A binder for this site on a carboxymuconolactone decarboxylase-like domain-containing protein faced a mixed surface. Leucine and tyrosine side chains offered area to bury, but they lay among charged and polar groups that are costly to strip of water without supplying a partner.

Target sequence: MSQRLDYYSKSPDAAKKYLEFNNILHKKPFLAEIGHLVTLRASQLNGCAFCVDMHVKEAKINGERELRLHHVAVWRESPLFSPRERAALEWTEVLTHLPPHGVPDAVFSRVREQLSEEDLADLSFMIIAINGWNRLGVAFQVVPGSADKLYGLEKANLS

Starting minibinder, 93 residues: GKKLSEEKREILKNFVDALKESDNYSSVALLFHYKWPDTITDETEEEGFEIIKERYKKNGYDTEDPKTLKKIKRMVKAIRDGAFEELLEVVNE

In silico complex, binder last:
Amino acid sequence: MSQRLDYYSKSPDAAKKYLEFNNILHKKPFLAEIGHLVTLRASQLNGCAFCVDMHVKEAKINGERELRLHHVAVWRESPLFSPRERAALEWTEVLTHLPPHGVPDAVFSRVREQLSEEDLADLSFMIIAINGWNRLGVAFQVVPGSADKLYGLEKANLS
Amino acid sequence: GKKLSEEKREILKNFVDALKESDNYSSVALLFHYKWPDTITDETEEEGFEIIKERYKKNGYDTEDPKTLKKIKRMVKAIRDGAFEELLEVVNE
């Protein structure tokens, strides 16, 4: 299977801005701490194999415990996530699959109990960003592992 | 000039390796340029050149060829200057 269209070269102005937007988010301390759980969960929900492959490798290289990565897909049944991490994962799910009548007040209240207004706003933009990357990856069939050389992901030893 | 951090040295080596492996040089250049800005500065230009040249040599390019050296010099300058359009042109040569 090969990639359908190279959206970086065909829409470089939009790609530039999207990458810059993404880079701002990843520099935020809260998102640097937990963003790998967010991006992995969104990628699983959207079925982006390229994205799942990349985020697992990056997380492992950065010292994340492999068992926690496996539990992300079933985080509700897992004791391995803190209350703040669970709030981020719940927010990721509700924003990735928007309910027909919007985000329930109860979900917002639970998330706000764990996350400041600033962290929640930053998280919301990160969820938007990864959902956009997931859509590009799925729409154009980006091949899992194809960015490994550029991102230095071979050292994850997961090939 | 200042020495490049180990992180930036690895980023530069990965960039060169990705260019060798890729069918799409434009995507590699774009991702590199915007994900890792400022990998080479005025102070680290000479070291950046040597890293990229040595990696080209490791990847089988003839780094005694004047055309190859000119390409590497243009690439390093484009990275230093944040000149994406020049970087894109160089990688597609």
């Amino acid at each position: 299977m090969s990639q359908r269209l190279d959206y970086y070269s065909k829409s470089p102005d939009a790609a530039k801005k999207y990458l810059e937007f993404n880079n701002i988010l990843h520099k935020k301390p809260f998102l640097a701490e937990i963003g790998h759980l967010v991006t992995l969960r969104a990628s699983q929900l959207n079925g982006c194999a390229f994205c799942v492959d990349m985020h697992v490798k990056e997380a492992k290289i950065n010292g994340e415990r492999e068992l926690r990565l496996h539990h992300v897909a079933v985080w509700r049944e897992s004791p391995l996530f803190s209350p703040r991490e669970r709030a981020a994962l719940e927010w990721t799910e509700v924003l990735t699959h928007l309910p027909p009548h919007g985000v329930p007040d109860a979900v917002f209240s639970r998330v706000r109990e764990q996350l400041s207004e600033e962290d929640l706003a930053d998280l919301s933009f990160m969820i938007i960003a990864i959902n956009g990357w997931n859509r590009l990856g799925v729409a154009f069939q980006v091949v899992p592992g194809s960015a490994d050389k550029l991102y230095g992901l071979e050292k994850a030893n997961l090939s | 000039g200042k020495k490049l951090s180990e992180e930036k040295r690895e980023i530069l080596k990965n960039f060169v390796d990705a260019l060798k492996e890729s069918d799409n040089y434009s995507s590699v250049a774009l991702l590199f340029h915007y994900k890792w800005p400022d990998t080479i500065t005025d102070e680290t230009e000479e070291e950046g050149f040597e890293i990229i040249k040595e990696r080209y040599k490791k990847n089988g390019y003839d780094t005694e060829d004047p055309k190859t050296l000119k390409k590497i010099k243009r690439m390093v300058k484009a990275i230093r200057d944040g000149a994406f359009e020049e970087l894109l042109e160089v990688v597609n040569e």

All structures and outcomes here reflect how a predictive model saw the interface; none was measured in a laboratory. Each design was made from the best one so far, called the parent, and every edit refers to the binder.

The first design made Y34K in helix 2, where the tyrosine lay against target K16, L19 and E20 and had a backbone hydrogen bond with N23. It was predicted to bind worse than the parent. The model could not place it reliably, but a flexible lysine probably covered less surface than the ring and put like charge beside target K16.

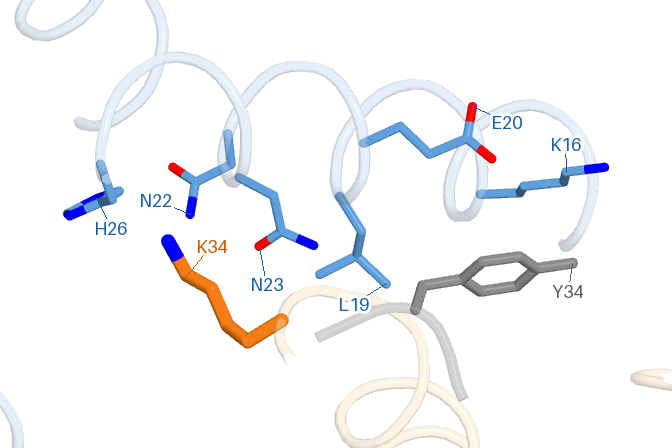
Y34K laid onto the parent's pose near target K16, L19, E20 and N23, with the old side chain gray, the new one orange and target residues blue. These views use one predicted model apiece and draw its polar contacts as dashes; only those that persist from model to model count as bonds in the text.

L30E+F32L changed two helix 2 residues, a leucine touching target P12 and a phenylalanine grazing L150. The pair was expected to hurt, and its binding geometry was uncertain. Either a carboxylate beside proline or the loss of aromatic bulk could have been responsible.

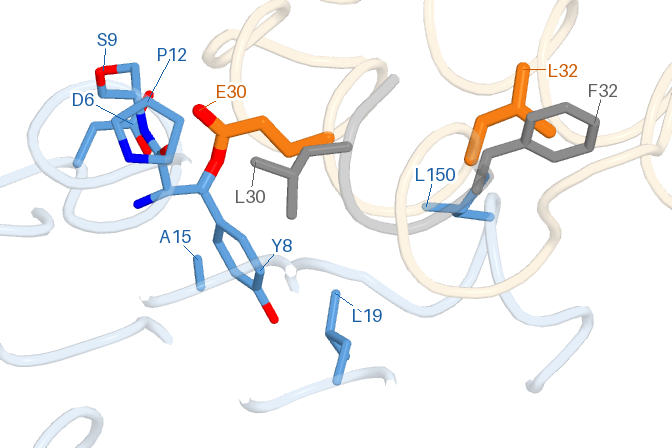
L30E+F32L with target Y8, P12, L19 and L150.

In F15H+F32K, polar residues replaced phenylalanines in helices 1 and 2 that only brushed target L150. Predicted binding was worse, with no dependable placement. Such marginal contacts explained little, and the rings may instead have supported the binder's own fold.

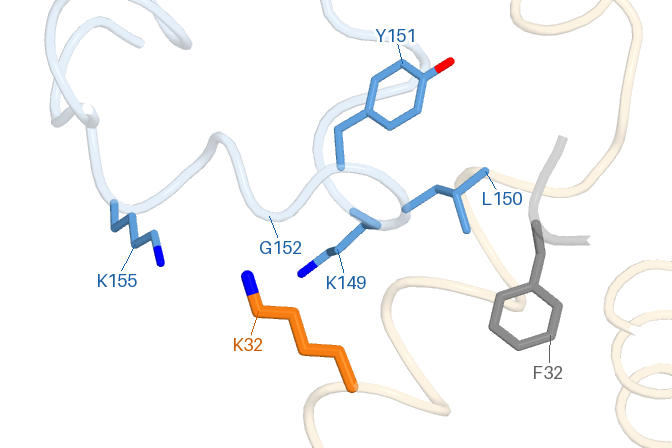
F32K laid onto the parent's pose near target K149, L150 and Y151.

K35R+E85D altered a helix 2 lysine resting on target Y151 and a helix 5 glutamate without a lasting target contact. This design was predicted to bind better and became the parent. R35 kept Y151 and added a salt bridge to target E58, while binder D17 gained target K149 and binder L30 lost P12. Arginine's broad guanidinium group plausibly reached the acid while staying against the ring, although neither edit was tested alone.

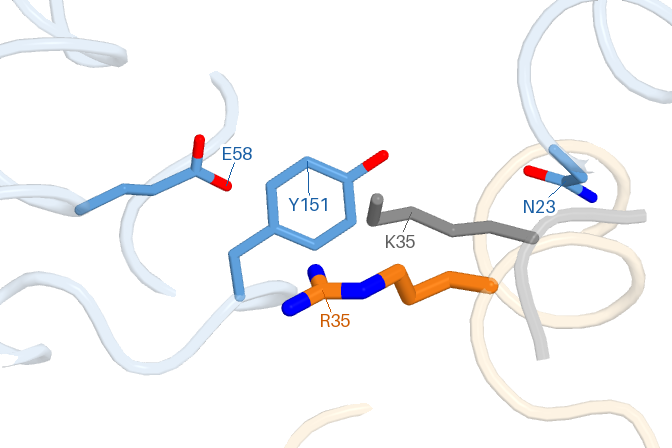
K35R with target N23, E58 and Y151.

N14I+R35K replaced a helix 1 asparagine touching target L150, along with the arginine spanning E58 and Y151. The combination was expected to hurt badly and yielded no trustworthy complex. Losing the salt bridge was a plausible cost, but the starting design had docked with lysine here, so the isoleucine may have contributed too.

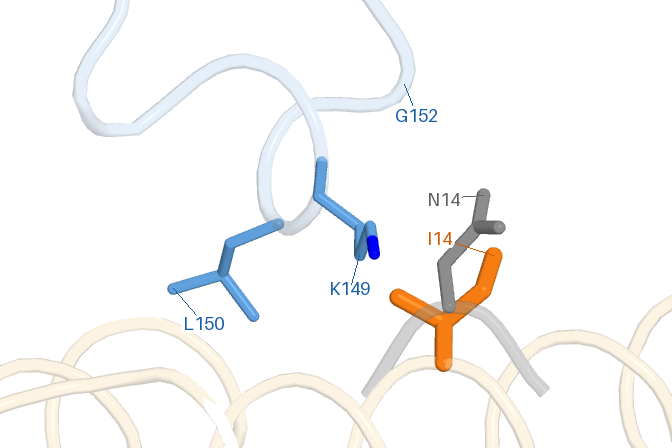
N14I with target K149, L150 and G152.

A18S+L31F+R35Q changed the helix 1 alanine against target L150, the helix 2 leucine among Y8, L19 and L150, and the arginine paired with E58. It was predicted to bind far worse. No reliable arrangement emerged, leaving added polarity at 18, crowding at 31 and lost charge at 35 as possible causes.

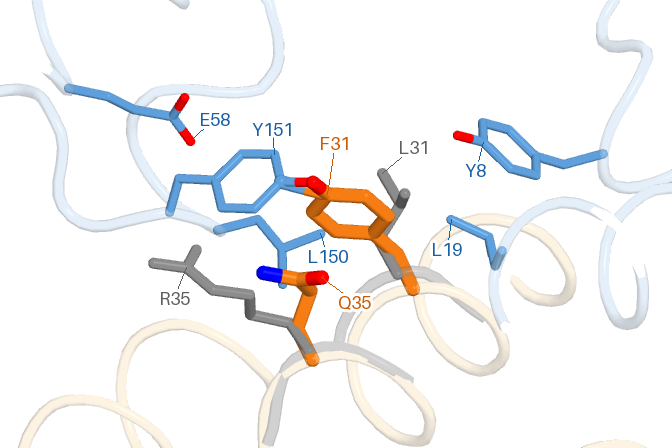
L31F+R35Q with target Y8, L19, E58, L150 and Y151.

N14Q+A18F enlarged two helix 1 residues that both met target L150. These edits were expected to hurt, and the binder's position was left unresolved. A phenyl ring may not have fitted where a methyl group had, though the glutamine could not be excluded.

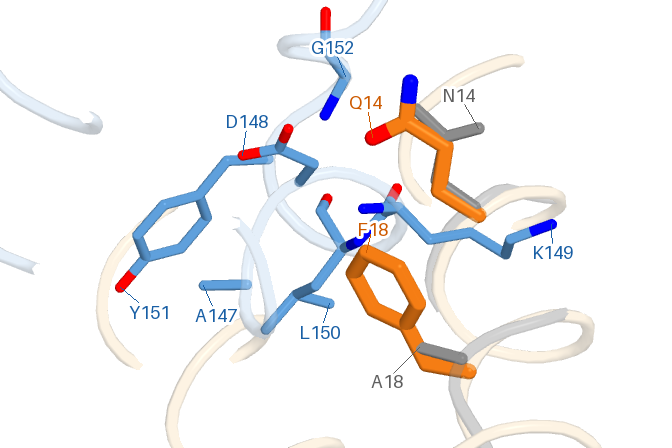
N14Q+A18F laid onto the parent's pose near target K149, L150 and Y151.

W36F shrank the aromatic residue in the loop after helix 2, which leaned on target L150 and Y151. The edit was expected to help and was carried forward. F36 retained only Y151, binder F32 settled against L150, and binder E21 lost target K149. The smaller ring perhaps let neighboring side chains fit this patch more closely.

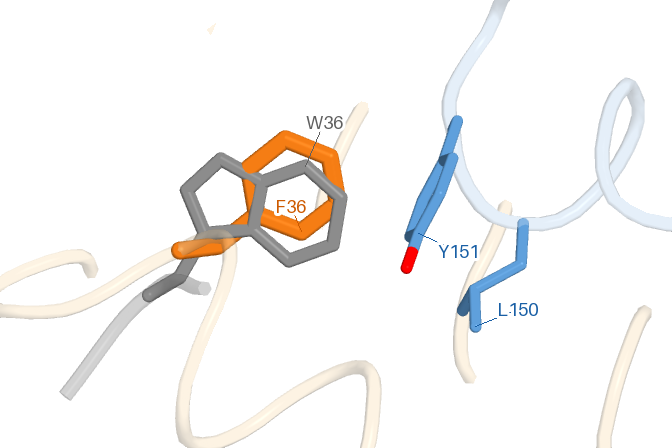
W36F with target L150 and Y151.

D17Q+N24Y replaced a helix 1 aspartate lying against target K149 and a loop asparagine hydrogen-bonded to target D6 and S9. Predicted binding was far worse, without a credible docking. Tyrosine may have been too bulky for that polar contact, and removing the charge near K149 may have added to the cost.

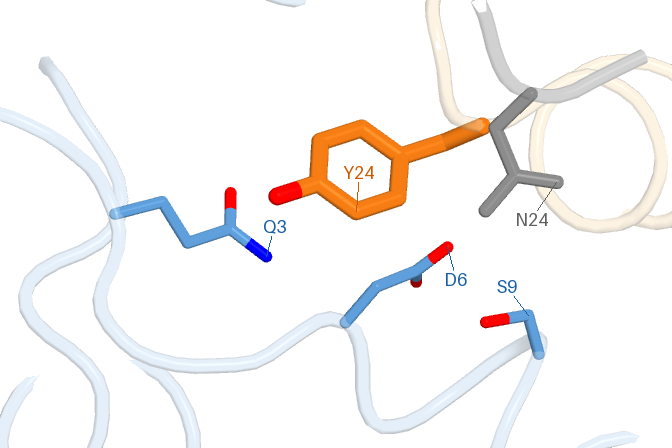
N24Y with target Q3, D6 and S9.

L31A cut back the helix 2 leucine, which now touched target Y8, L150 and Y151. This single edit was expected to hurt severely. The model found no convincing complex, probably because a methyl group could not fill the space among those three side chains.

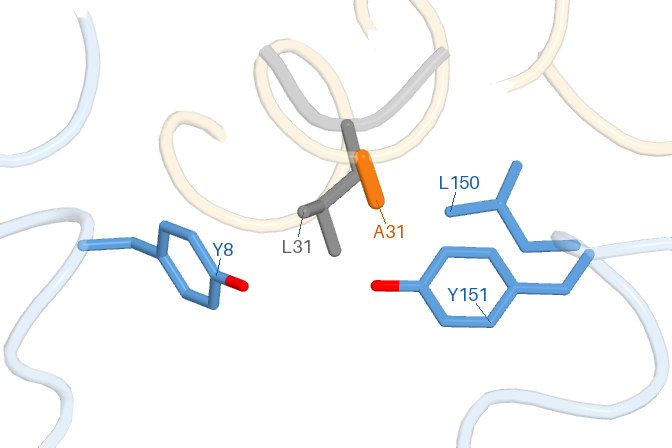
L31A with target Y8, L150 and Y151.

N24S+L31Q changed the same leucine together with the loop asparagine bonded to target D6 and S9. Predicted binding was essentially unchanged, so the parent stayed. Q31 kept the leucine's contacts and added a hydrogen bond to target Y151, whereas S24 bonded only to D6 and binder F32 lost L150. Gains and losses may have cancelled.

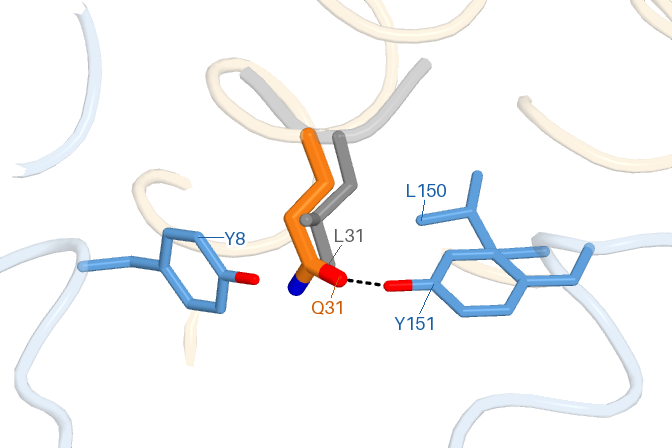
L31Q with target Y8, L150 and Y151.

L31Q+F84E+L88I combined that replacement of the leucine among target Y8, L150 and Y151 with edits to two helix 5 residues that had no persistent target contact. The design was predicted to bind better, and all three edits were kept. Q31 touched Y8 and L150 and hydrogen-bonded to Y151, E84 formed a salt bridge with target K16, and I88 stayed out of the interface. Glutamine apparently offered enough bulk plus a polar tip, while the acid complemented the lysine, but their shares could not be separated.

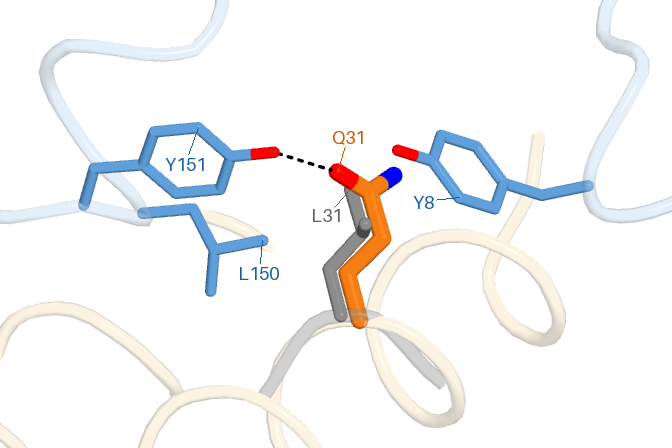
L31Q among target Y8, L150 and Y151.

E84M exchanged the helix 5 glutamate paired with target K16 for a neutral side chain of similar length. It was predicted to bind worse. Methionine still touched K16 but made no salt bridge, suggesting that charge mattered here beyond simple contact.

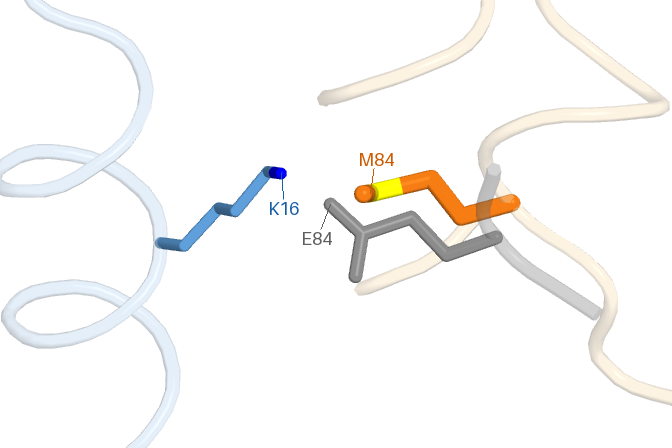
E84M with target K16.

H33S replaced a helix 2 histidine that did not consistently reach the target. The edit was expected to help and passed into the parent. Serine made no regular contact either, although binder L30 regained target P12 and lost L19. The contacts did not clearly explain the gain; a small shift in how the helix sat was one possibility.

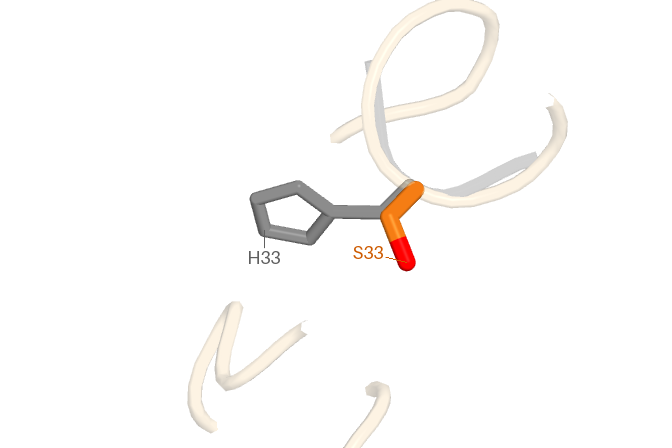
H33S, with no target residue close enough to be drawn.

L30Q+Y34M+D85Y changed the helix 2 leucine against target Y8, P12 and K16, the tyrosine that lay across K16, L19 and E20 and hydrogen-bonded to E20 and N23, and the helix 5 aspartate now salt-bridged to K16. This design was predicted to bind far worse. Q30 bonded to the backbone of target Y8 and S9, M34 met Y8, P12 and K16, and Y85 only skimmed D13. Binder F36 gained L150, while binder D17 lost K149. Giving up both the tyrosine's contacts and the salt bridge probably outweighed the new interactions.

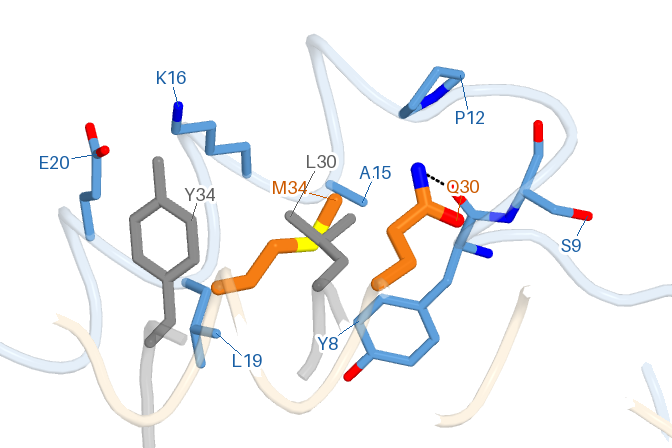
L30Q+Y34M with target Y8, S9, P12, K16, L19 and E20.

The best design overall was the one produced by H33S. It carried L31Q+H33S+K35R+W36F+F84E+E85D+L88I and was predicted to bind far better than the start, with a confidently modelled interface.

Final sequence: GKKLSEEKREILKNFVDALKESDNYSSVALQFSYRFPDTITDETEEEGFEIIKERYKKNGYDTEDPKTLKKIKRMVKAIRDGAEDELIEVVNE

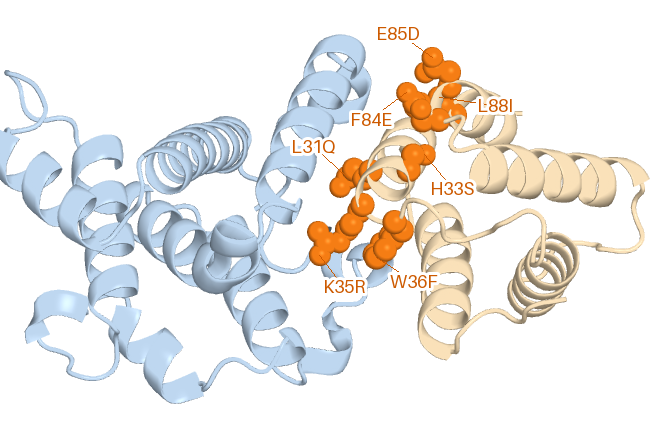
The whole final complex, with the target pale blue, the binder pale orange and side chains that differ from the start as orange spheres.

The predictions favored an interface carried by binder helix 2. Position 31 needed a medium-sized side chain among target Y8, L150 and Y151, where leucine served and glutamine added a hydrogen bond. The preferred arrangement also had leucine at 30 against target Y8, P12 and K16, tyrosine at 34 across K16, L19 and E20, and arginine at 35 linking E58 and Y151. Around these sat phenylalanines at 32 and 36 against target L150 and Y151, alanine at 18 beside L150, aspartate at 17 beside K149, and small polar residues at 24 and 27 bonding to S9 and D6. Negative charge on helix 5 suited target K16, whose partner was binder E84 at one stage and D85 in the final model.

The clearest changes to avoid, each predicted to hurt alone, were alanine at 31, lysine at 34 and methionine in place of the acid at 84. Bulky rings at 18 or 24 and polar replacements at 15, 30 or 32 were also disfavored, though only in combination with other edits.